Interviewer: The target is acyl carrier protein phosphodiesterase: MNFLAHLHLAALADSSLLGNLLADFVRGNPQGEYPPEIVAGIMMHRRVDVMTDTLPLVKEARTYFSADYRRVSPITLDVLWDHFLARHWDQLVPNCTLPDFLQHAQSQILPHLPHTPARFQSLNAYLWSERWLERYAELPFIADVLQGMANRRPKLAALAGSFYAIEQHYQPLEDLFLTFYPTMMRQAQHKQI

The starting minibinder is: SLSREEQIKMSEADIKVFSQIYERYKDKVNEKFLGLPHPEFKALIFRLIRENIEEIERLEAQQ

Predicted starting complex, target first:
């Protein structure tokens, strides 16, 4: 799962939005370095990632990538899941619009930025002002995100080319997401993650 | 947190999503979908729909 899905599942579980977004910037045990509610949000994010990685339907999605891209496909799919969530937001989340959800999430996170790692602060400088999570609904923007990741890290160069698997298998991958994600929403809502 | 009515609306939306997936594949009886033979695909989708109907019934019984 990427940024949008982690924020959405956190909101459904009444978990810390800051903690769930921050988790990728915190290594090891967060206890004692952050308030208990932020620690709980970091730990929820990690459980969501473990749950997603073990889903049979997510394992099926990885088989759509050729050998050249299979190693990076978990990263590609994490971005793709956020694309499908943004694209189908009005259907999946009938109670509020995507812009309103993101305005709420921003208001919960931005006041606490000074107490977070510098790399997390740098993310927040672009994420909100450039409306990244709304633009995730646009497939061409997903290509730009993957290309940007590939450009910044030589070990991830294959991410740029992995976009062709998304295009070739778009409908099956979309249906995989729409089959598994509503179940994850329910588990988050019932605090079972 | 979502109100009881908001939770019902979510489960109704999920039923609609799963019904649309079923309609796309219902006549493709000789194909696999989601890595599943057609009877197992139907069983999965119908279970997901039933779970949401049961959730709505549970929420409607809440006072």
């Amino acid at each position: 799962m990427n940024f949008l899905a982690h924020l959405h599942l956190a909101a459904l579980a009444d978990s810390s939005l800051l903690g769930n977004l921050l988790a990728d910037f915190v290594r090891g045990n967060p206890q004692g370095e952050y308030p208990p509610e932020i620690v709980a949000g970091i730990m929820m994010h990690r459980r969501v990632d473990v749950m997603t990685d073990t889903l049979p339907l997510v394992k099926e999605a990885r088989t759509y990538f050729s050998a050249d891209y299979r190693r990076v496909s978990p990263i590609t799919l994490d971005v793709l899941w956020d694309h499908f969530l943004a694209r189908h937001w009005d259907q999946l989340v009938p109670n509020c619009t995507l812009p309103d959800f993101l305005q709420h999430a921003q208001s919960q996170i931005l006041p606490h930025l000074p107490h977070t790692p510098a790399r997390f602060q740098s993310l927040n400088a672009y994420l909100w002002s450039e409306r990244w999570l709304e633009r995730y609904a646009e497939l061409p923007f997903i290509a730009d995100v993957l290309q940007g990741m590939a450009n910044r890290r030589p070990k991830l160069a294959a991410l740029a080319g992995s976009f062709y698997a998304i295009e070739q298998h778009y409908q099956p991958l979309e249906d995989l997401f729409l089959t598994f994600y509503p179940t994850m929403m329910r588990q988050a809502q019932h605090k079972q993650i | 947190s979502l109100s009881r009515e908001e939770q019902i609306k979510m489960s109704e939306a999920d039923i609609k999503v799963f019904s649309q997936i079923y309609e796309r594949y219902k006549d493709k009886v000789n194909e696999k979908f989601l890595g599943l033979p057609h009877p197992e695909f139907k069983a999965l989708i119908f279970r997901l729909i039933r779970e949401n109907i049961e959730e709505i019934e549970r929420l409607e019984a809440q006072q």

Designer: Every structure and outcome here is computed, and none is measured.

Interviewer: Binder S1, in a loop, makes a backbone hydrogen bond to target D14. If we introduce S1Y, should we expect an improvement?

Designer: No, expect a decline. The mutant cannot be placed reliably on the target, so its contacts offer no explanation. Serine stays.

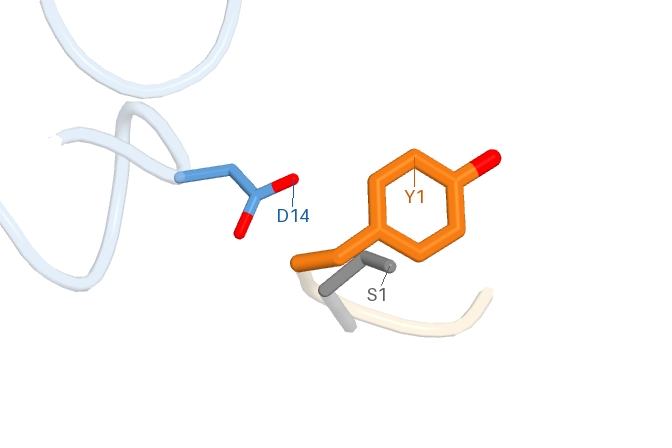
S1Y near target D14, with the old side chain gray, the new one orange and target residues blue. These views use one predicted model apiece and draw its polar contacts as dashes; a bond that most other predictions lack is treated as absent in the text.

Interviewer: Binder V17, on the first helix, rests against target Q91 and L178. True or false: V17R costs some binding.

Designer: False; predicted binding is retained. Arginine keeps target L178, reaches L92 and hydrogen-bonds to the Q91 backbone. Binder E6, K9 and A13 lose contacts around target P94 and N95, which may cancel the gain. Valine stays.

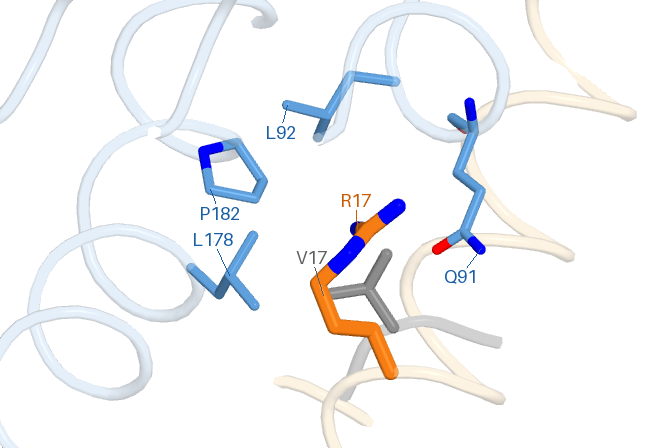
V17R with target Q91, L92, L178 and P182.

Interviewer: On the same helix, binder Y25 lies against target D175 and hydrogen-bonds to it. Does Y25K lose or gain affinity?

Designer: It is predicted to lose a great deal, and its placement is uncertain. Lysine could in principle pair with aspartate, but a flexible chain may be a poor substitute for a ring that both packs and positions a hydroxyl.

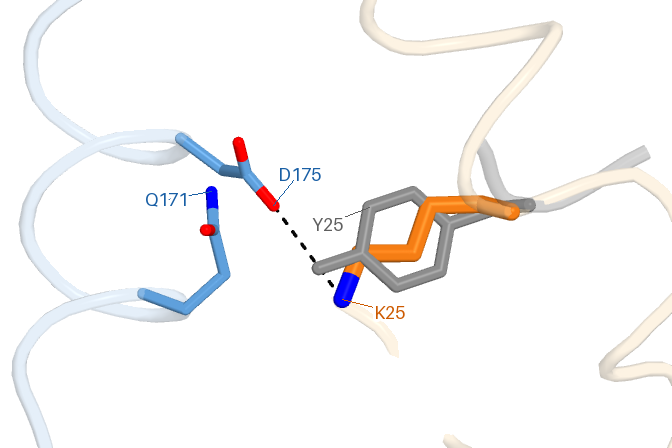
Y25K with target Q171 and D175.

Interviewer: Binder E6, early in that helix, touches target N95 and makes a backbone hydrogen bond to it. Does E6Q make the binder stick better?

Designer: Yes, predicted binding improves, and E6Q is carried forward. Glutamine makes the same contacts, so they don't explain the gain. Perhaps a neutral amide is easier than a charge to shield partly from water.

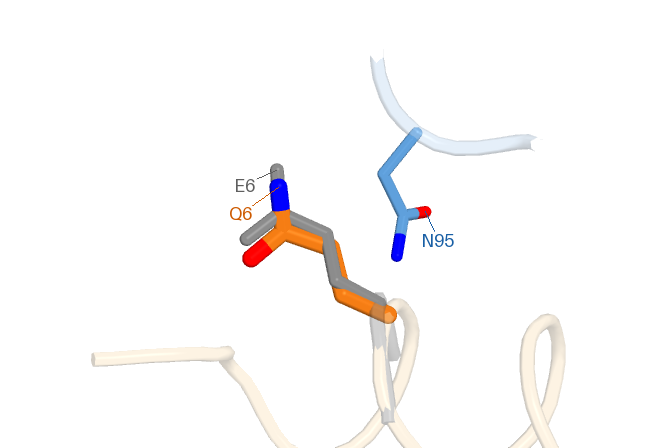
E6Q beside target N95.

Interviewer: Next door, binder Q7 packs against target Q189 and hydrogen-bonds to it. Relative to the best design so far, is Q7N tighter or looser?

Designer: Much looser, in the prediction, with no dependable bound structure. Asparagine keeps the amide but is one carbon shorter, so it may fall short of target Q189.

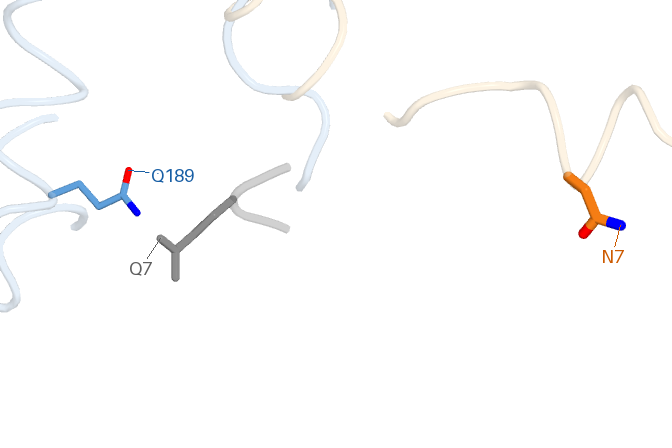
Q7N laid onto the earlier design's pose, beside target Q189.

Interviewer: Back to binder V17, against target Q91 and L178. True or false: V17I outperforms the best design so far.

Designer: False, the two are predicted to roughly tie. Isoleucine keeps both contacts and adds target L92. As with arginine, reaching that leucine brings no net benefit, which suggests a tolerant position. Valine stays.

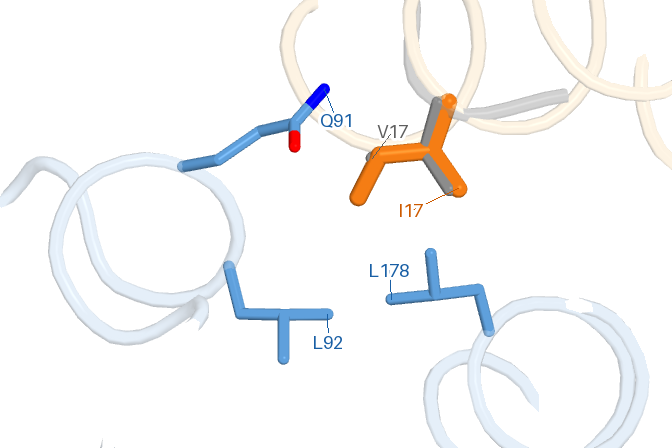
V17I with target Q91, L92 and L178.

Interviewer: Binder I45, on the second helix, only grazes target T179. Should we expect I45M to improve the binder?

Designer: Yes, improvement is expected, and I45M joins E6Q. Methionine settles against target T179, probably because its longer, unbranched chain spans the gap. Elsewhere, binder L34 trades target L57 for D175, while binder R24 and F33 stop packing against that aspartate.

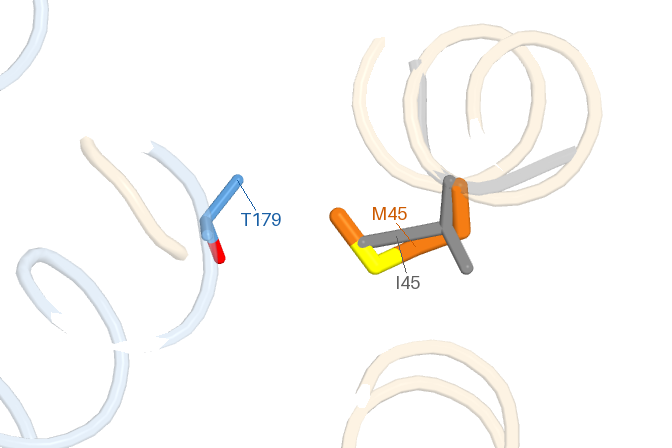
I45M beside target T179.

Interviewer: Also on the second helix, binder N52 hydrogen-bonds to target R186. True or false: N52E costs some binding.

Designer: True, and the predicted loss is large. Glutamate forms a salt bridge with target R186, and binder R58 gains a hydrogen bond to target H190. However, binder M10 leaves target Q189 and binder M45 leaves target T179. The new charge pair may come at the expense of more useful packing.

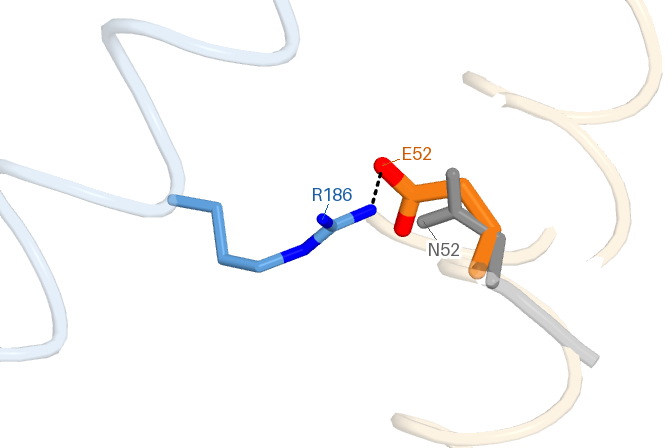
N52E beside target R186.

Interviewer: Binder I21, on the first helix, sits against target L178. Does I21L lose or gain affinity?

Designer: It loses predicted affinity. Leucine touches target D175 and T179 as well as L178, but other contacts go: binder D14 with target P182, binder M45 with target T179, and binder E55's hydrogen bond to target H190. The different branching may shift how both helices sit.

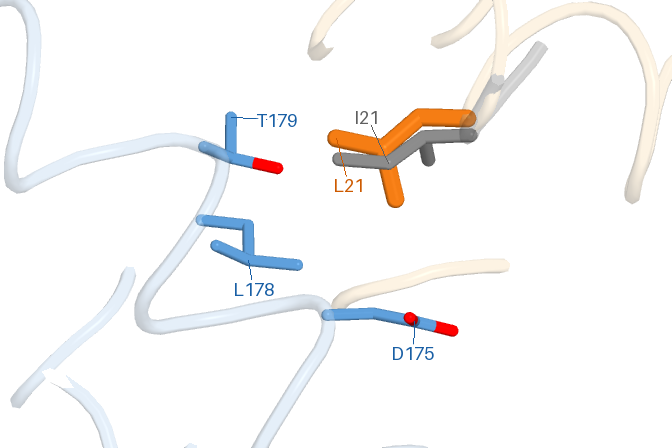
I21L with target D175, L178 and T179.

Interviewer: Does I21E, at that same contact with target L178, make the binder stick better?

Designer: No, predicted binding is far worse, and no trustworthy arrangement emerges. A carboxylate probably suits neither the greasy target L178 nor the nearby acidic D175. Together with leucine, this suggests that both shape and nonpolar character matter.

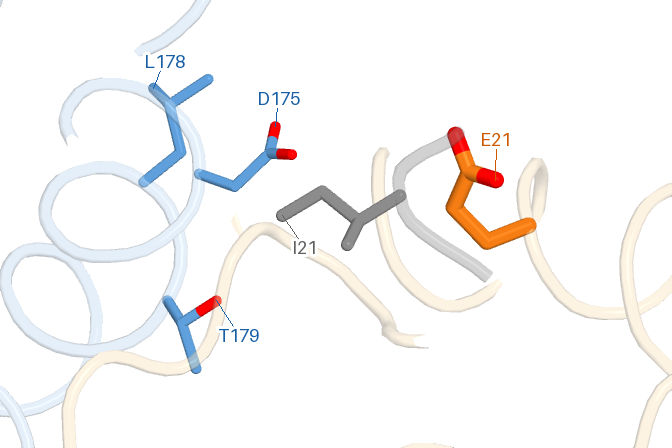
I21E laid onto the earlier design's pose, with target D175, L178 and T179.

Interviewer: Binder K9, on the first helix, lies along target P94 and hydrogen-bonds to its backbone. Is K9T tighter or looser than the best design so far?

Designer: Far looser, as modelled. Threonine still touches the proline but lacks the hydrogen bond. Binder Q6 also loses its backbone bond to target N95, and binder M10 loses target Q189. Lysine's reach likely helps hold this target loop, and threonine is less suited to a helix.

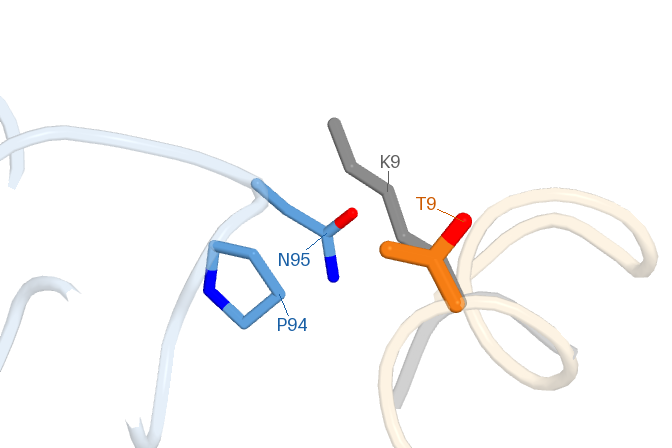
K9T with target P94 and N95.

Interviewer: Binder L2, in the opening loop, contacts target L12. True or false: L2Y outperforms the best design so far.

Designer: False, it is predicted to underperform. Tyrosine still meets target L12. Binder E55 gains a salt bridge with target R186, while binder M10 loses target M185. The bulkier ring may disturb nearby packing, though the contacts give no clear cause.

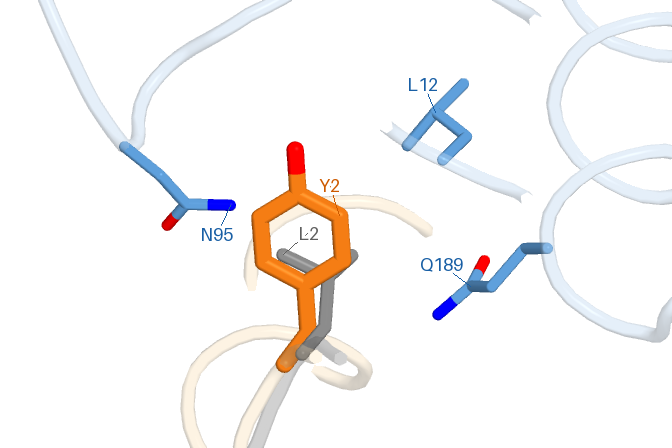
L2Y with target L12, N95 and Q189.

Interviewer: The binder's own D14, midway along the first helix, touches target P182 and forms a salt bridge with R186. If we introduce D14F, should we expect an improvement?

Designer: Yes, improvement is expected, and D14F is kept alongside E6Q/I45M. The ring nestles against target L92, P182 and M185, a nonpolar patch that plausibly suits it better than a charge. Target R186 loses its hydrogen bond with binder N52 but gains a salt bridge with binder E55, and binder I21 now touches target D175.

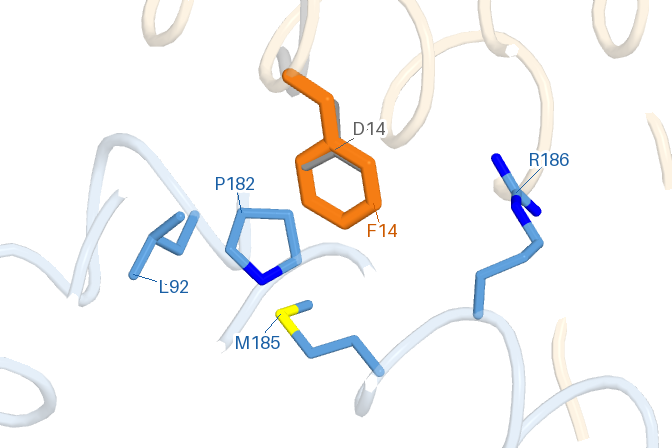
D14F with target L92, P182, M185 and R186.

Interviewer: Binder G35, in the loop between the helices, hardly reaches target E60. True or false: G35R costs some binding.

Designer: True, predicted binding drops. Arginine packs against target E60, makes a salt bridge and a backbone hydrogen bond with it, and hydrogen-bonds to target T63. But binder I21 loses target D175, and binder E55 loses its bond to target H190. The loop may need glycine's flexibility more than these additions.

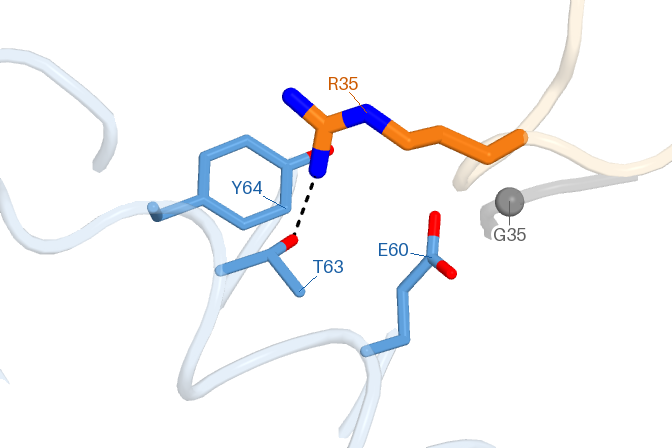
G35R with target E60, T63 and Y64.

Interviewer: Binder F14 now rests on target L92, P182 and M185. Does F14Y lose or gain affinity?

Designer: It loses affinity in the prediction. Tyrosine keeps target P182 and M185 but gives up L92. Binder N52 regains its bond to target R186, while binder M10 loses target M185 and binder E55 its bond to target H190. Like aspartate, the hydroxyl may be too polar for this patch.

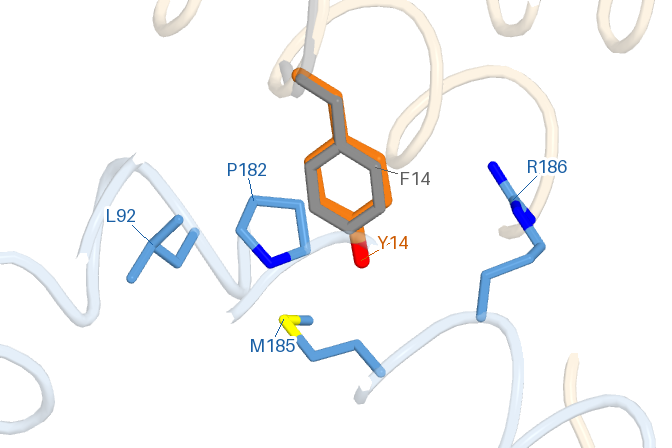
F14Y with target L92, P182, M185 and R186.

Interviewer: Binder Q20, on the first helix, hydrogen-bonds to target Q91. Does Q20E make the binder stick better?

Designer: No, predicted binding stays roughly where it is. Glutamate only brushes target Q91, so that hydrogen bond seems to contribute little. Glutamine stays.

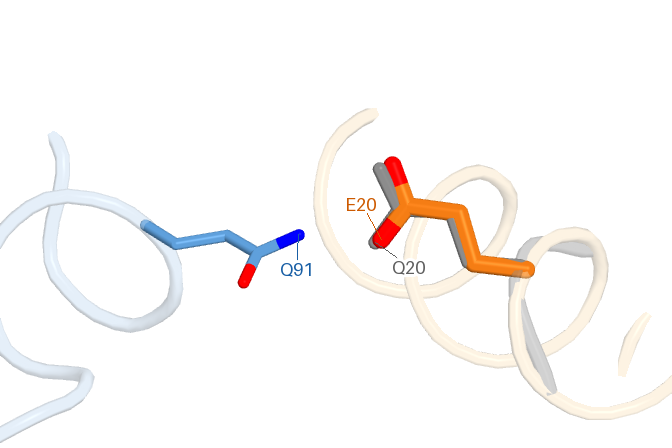
Q20E beside target Q91.

Interviewer: Nearby, binder F18 covers target T179 and P182. Is F18Y tighter or looser than the best design so far?

Designer: Neither; computed affinity is about equal. Tyrosine keeps both contacts and hydrogen-bonds to the backbone of target T179, while binder L36 meets target L57. The new bond may only repay the cost of taking the hydroxyl out of water. Phenylalanine stays.

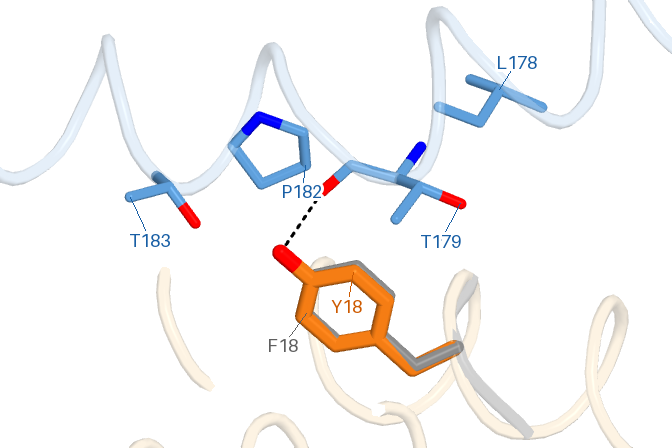
F18Y with target L178, T179, P182 and T183.

Interviewer: Binder S11, on the first helix, hydrogen-bonds to target R186. True or false: S11A outperforms the best design so far.

Designer: False, expect a tie. Alanine scarcely contacts target R186, but binder F14 now packs against that arginine and binder N52 hydrogen-bonds to it, which may compensate. Serine stays.

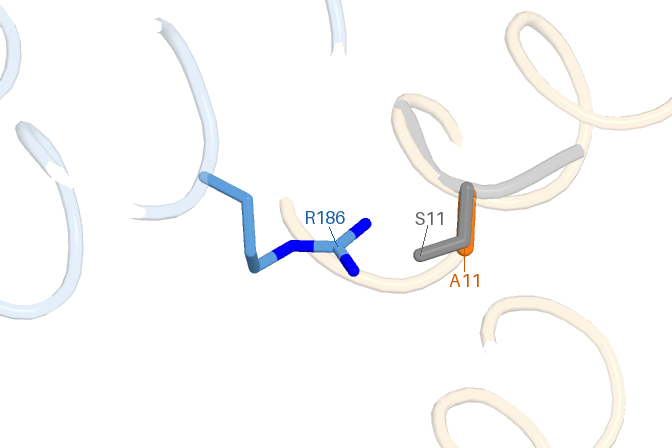
S11A beside target R186.

Interviewer: Which design is best overall?

Designer: The E6Q/D14F/I45M mutant, which is predicted to be far better than the start and has a confidently modelled interface. Its sequence is: SLSREQQIKMSEAFIKVFSQIYERYKDKVNEKFLGLPHPEFKALMFRLIRENIEEIERLEAQQ

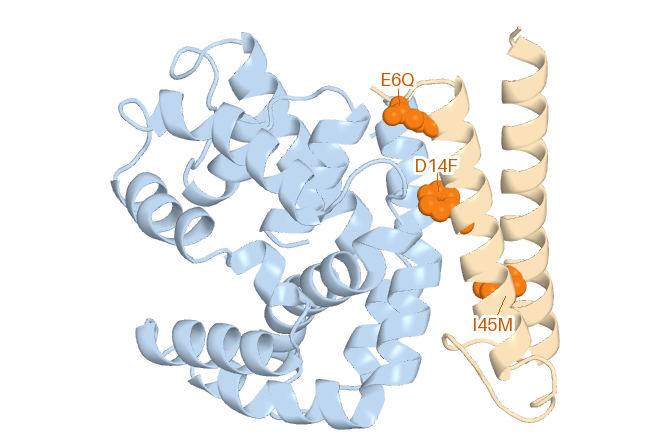
The whole final complex, with the target pale blue, the binder pale orange and the E6Q/D14F/I45M side chains as orange spheres.

Interviewer: What does this target want from a binder?

Designer: The predictions favor a nonpolar center, mostly on the first helix. Binder position 14 does best with phenylalanine against target L92, P182 and M185, and position 21 with isoleucine against target L178. Either phenylalanine or tyrosine at binder 18 covers target T179 and P182, while methionine at 45 reaches that threonine from the second helix.

Around this center, they favor polar side chains with enough reach: binder Q7 at target Q189, binder K9 at target P94 and binder Y25 at target D175, plus neutral glutamine at binder 6 beside target N95. Binder positions 11, 17 and 20 tolerate the mutations tried.

They disfavor shortening binder Q7 or K9, replacing Y25 with lysine, placing glutamate at 21 or 52, and putting bulkier residues at loop positions 1, 2 and 35. An added salt bridge or hydrogen bond is no assurance of better predicted binding, especially when packing elsewhere is lost.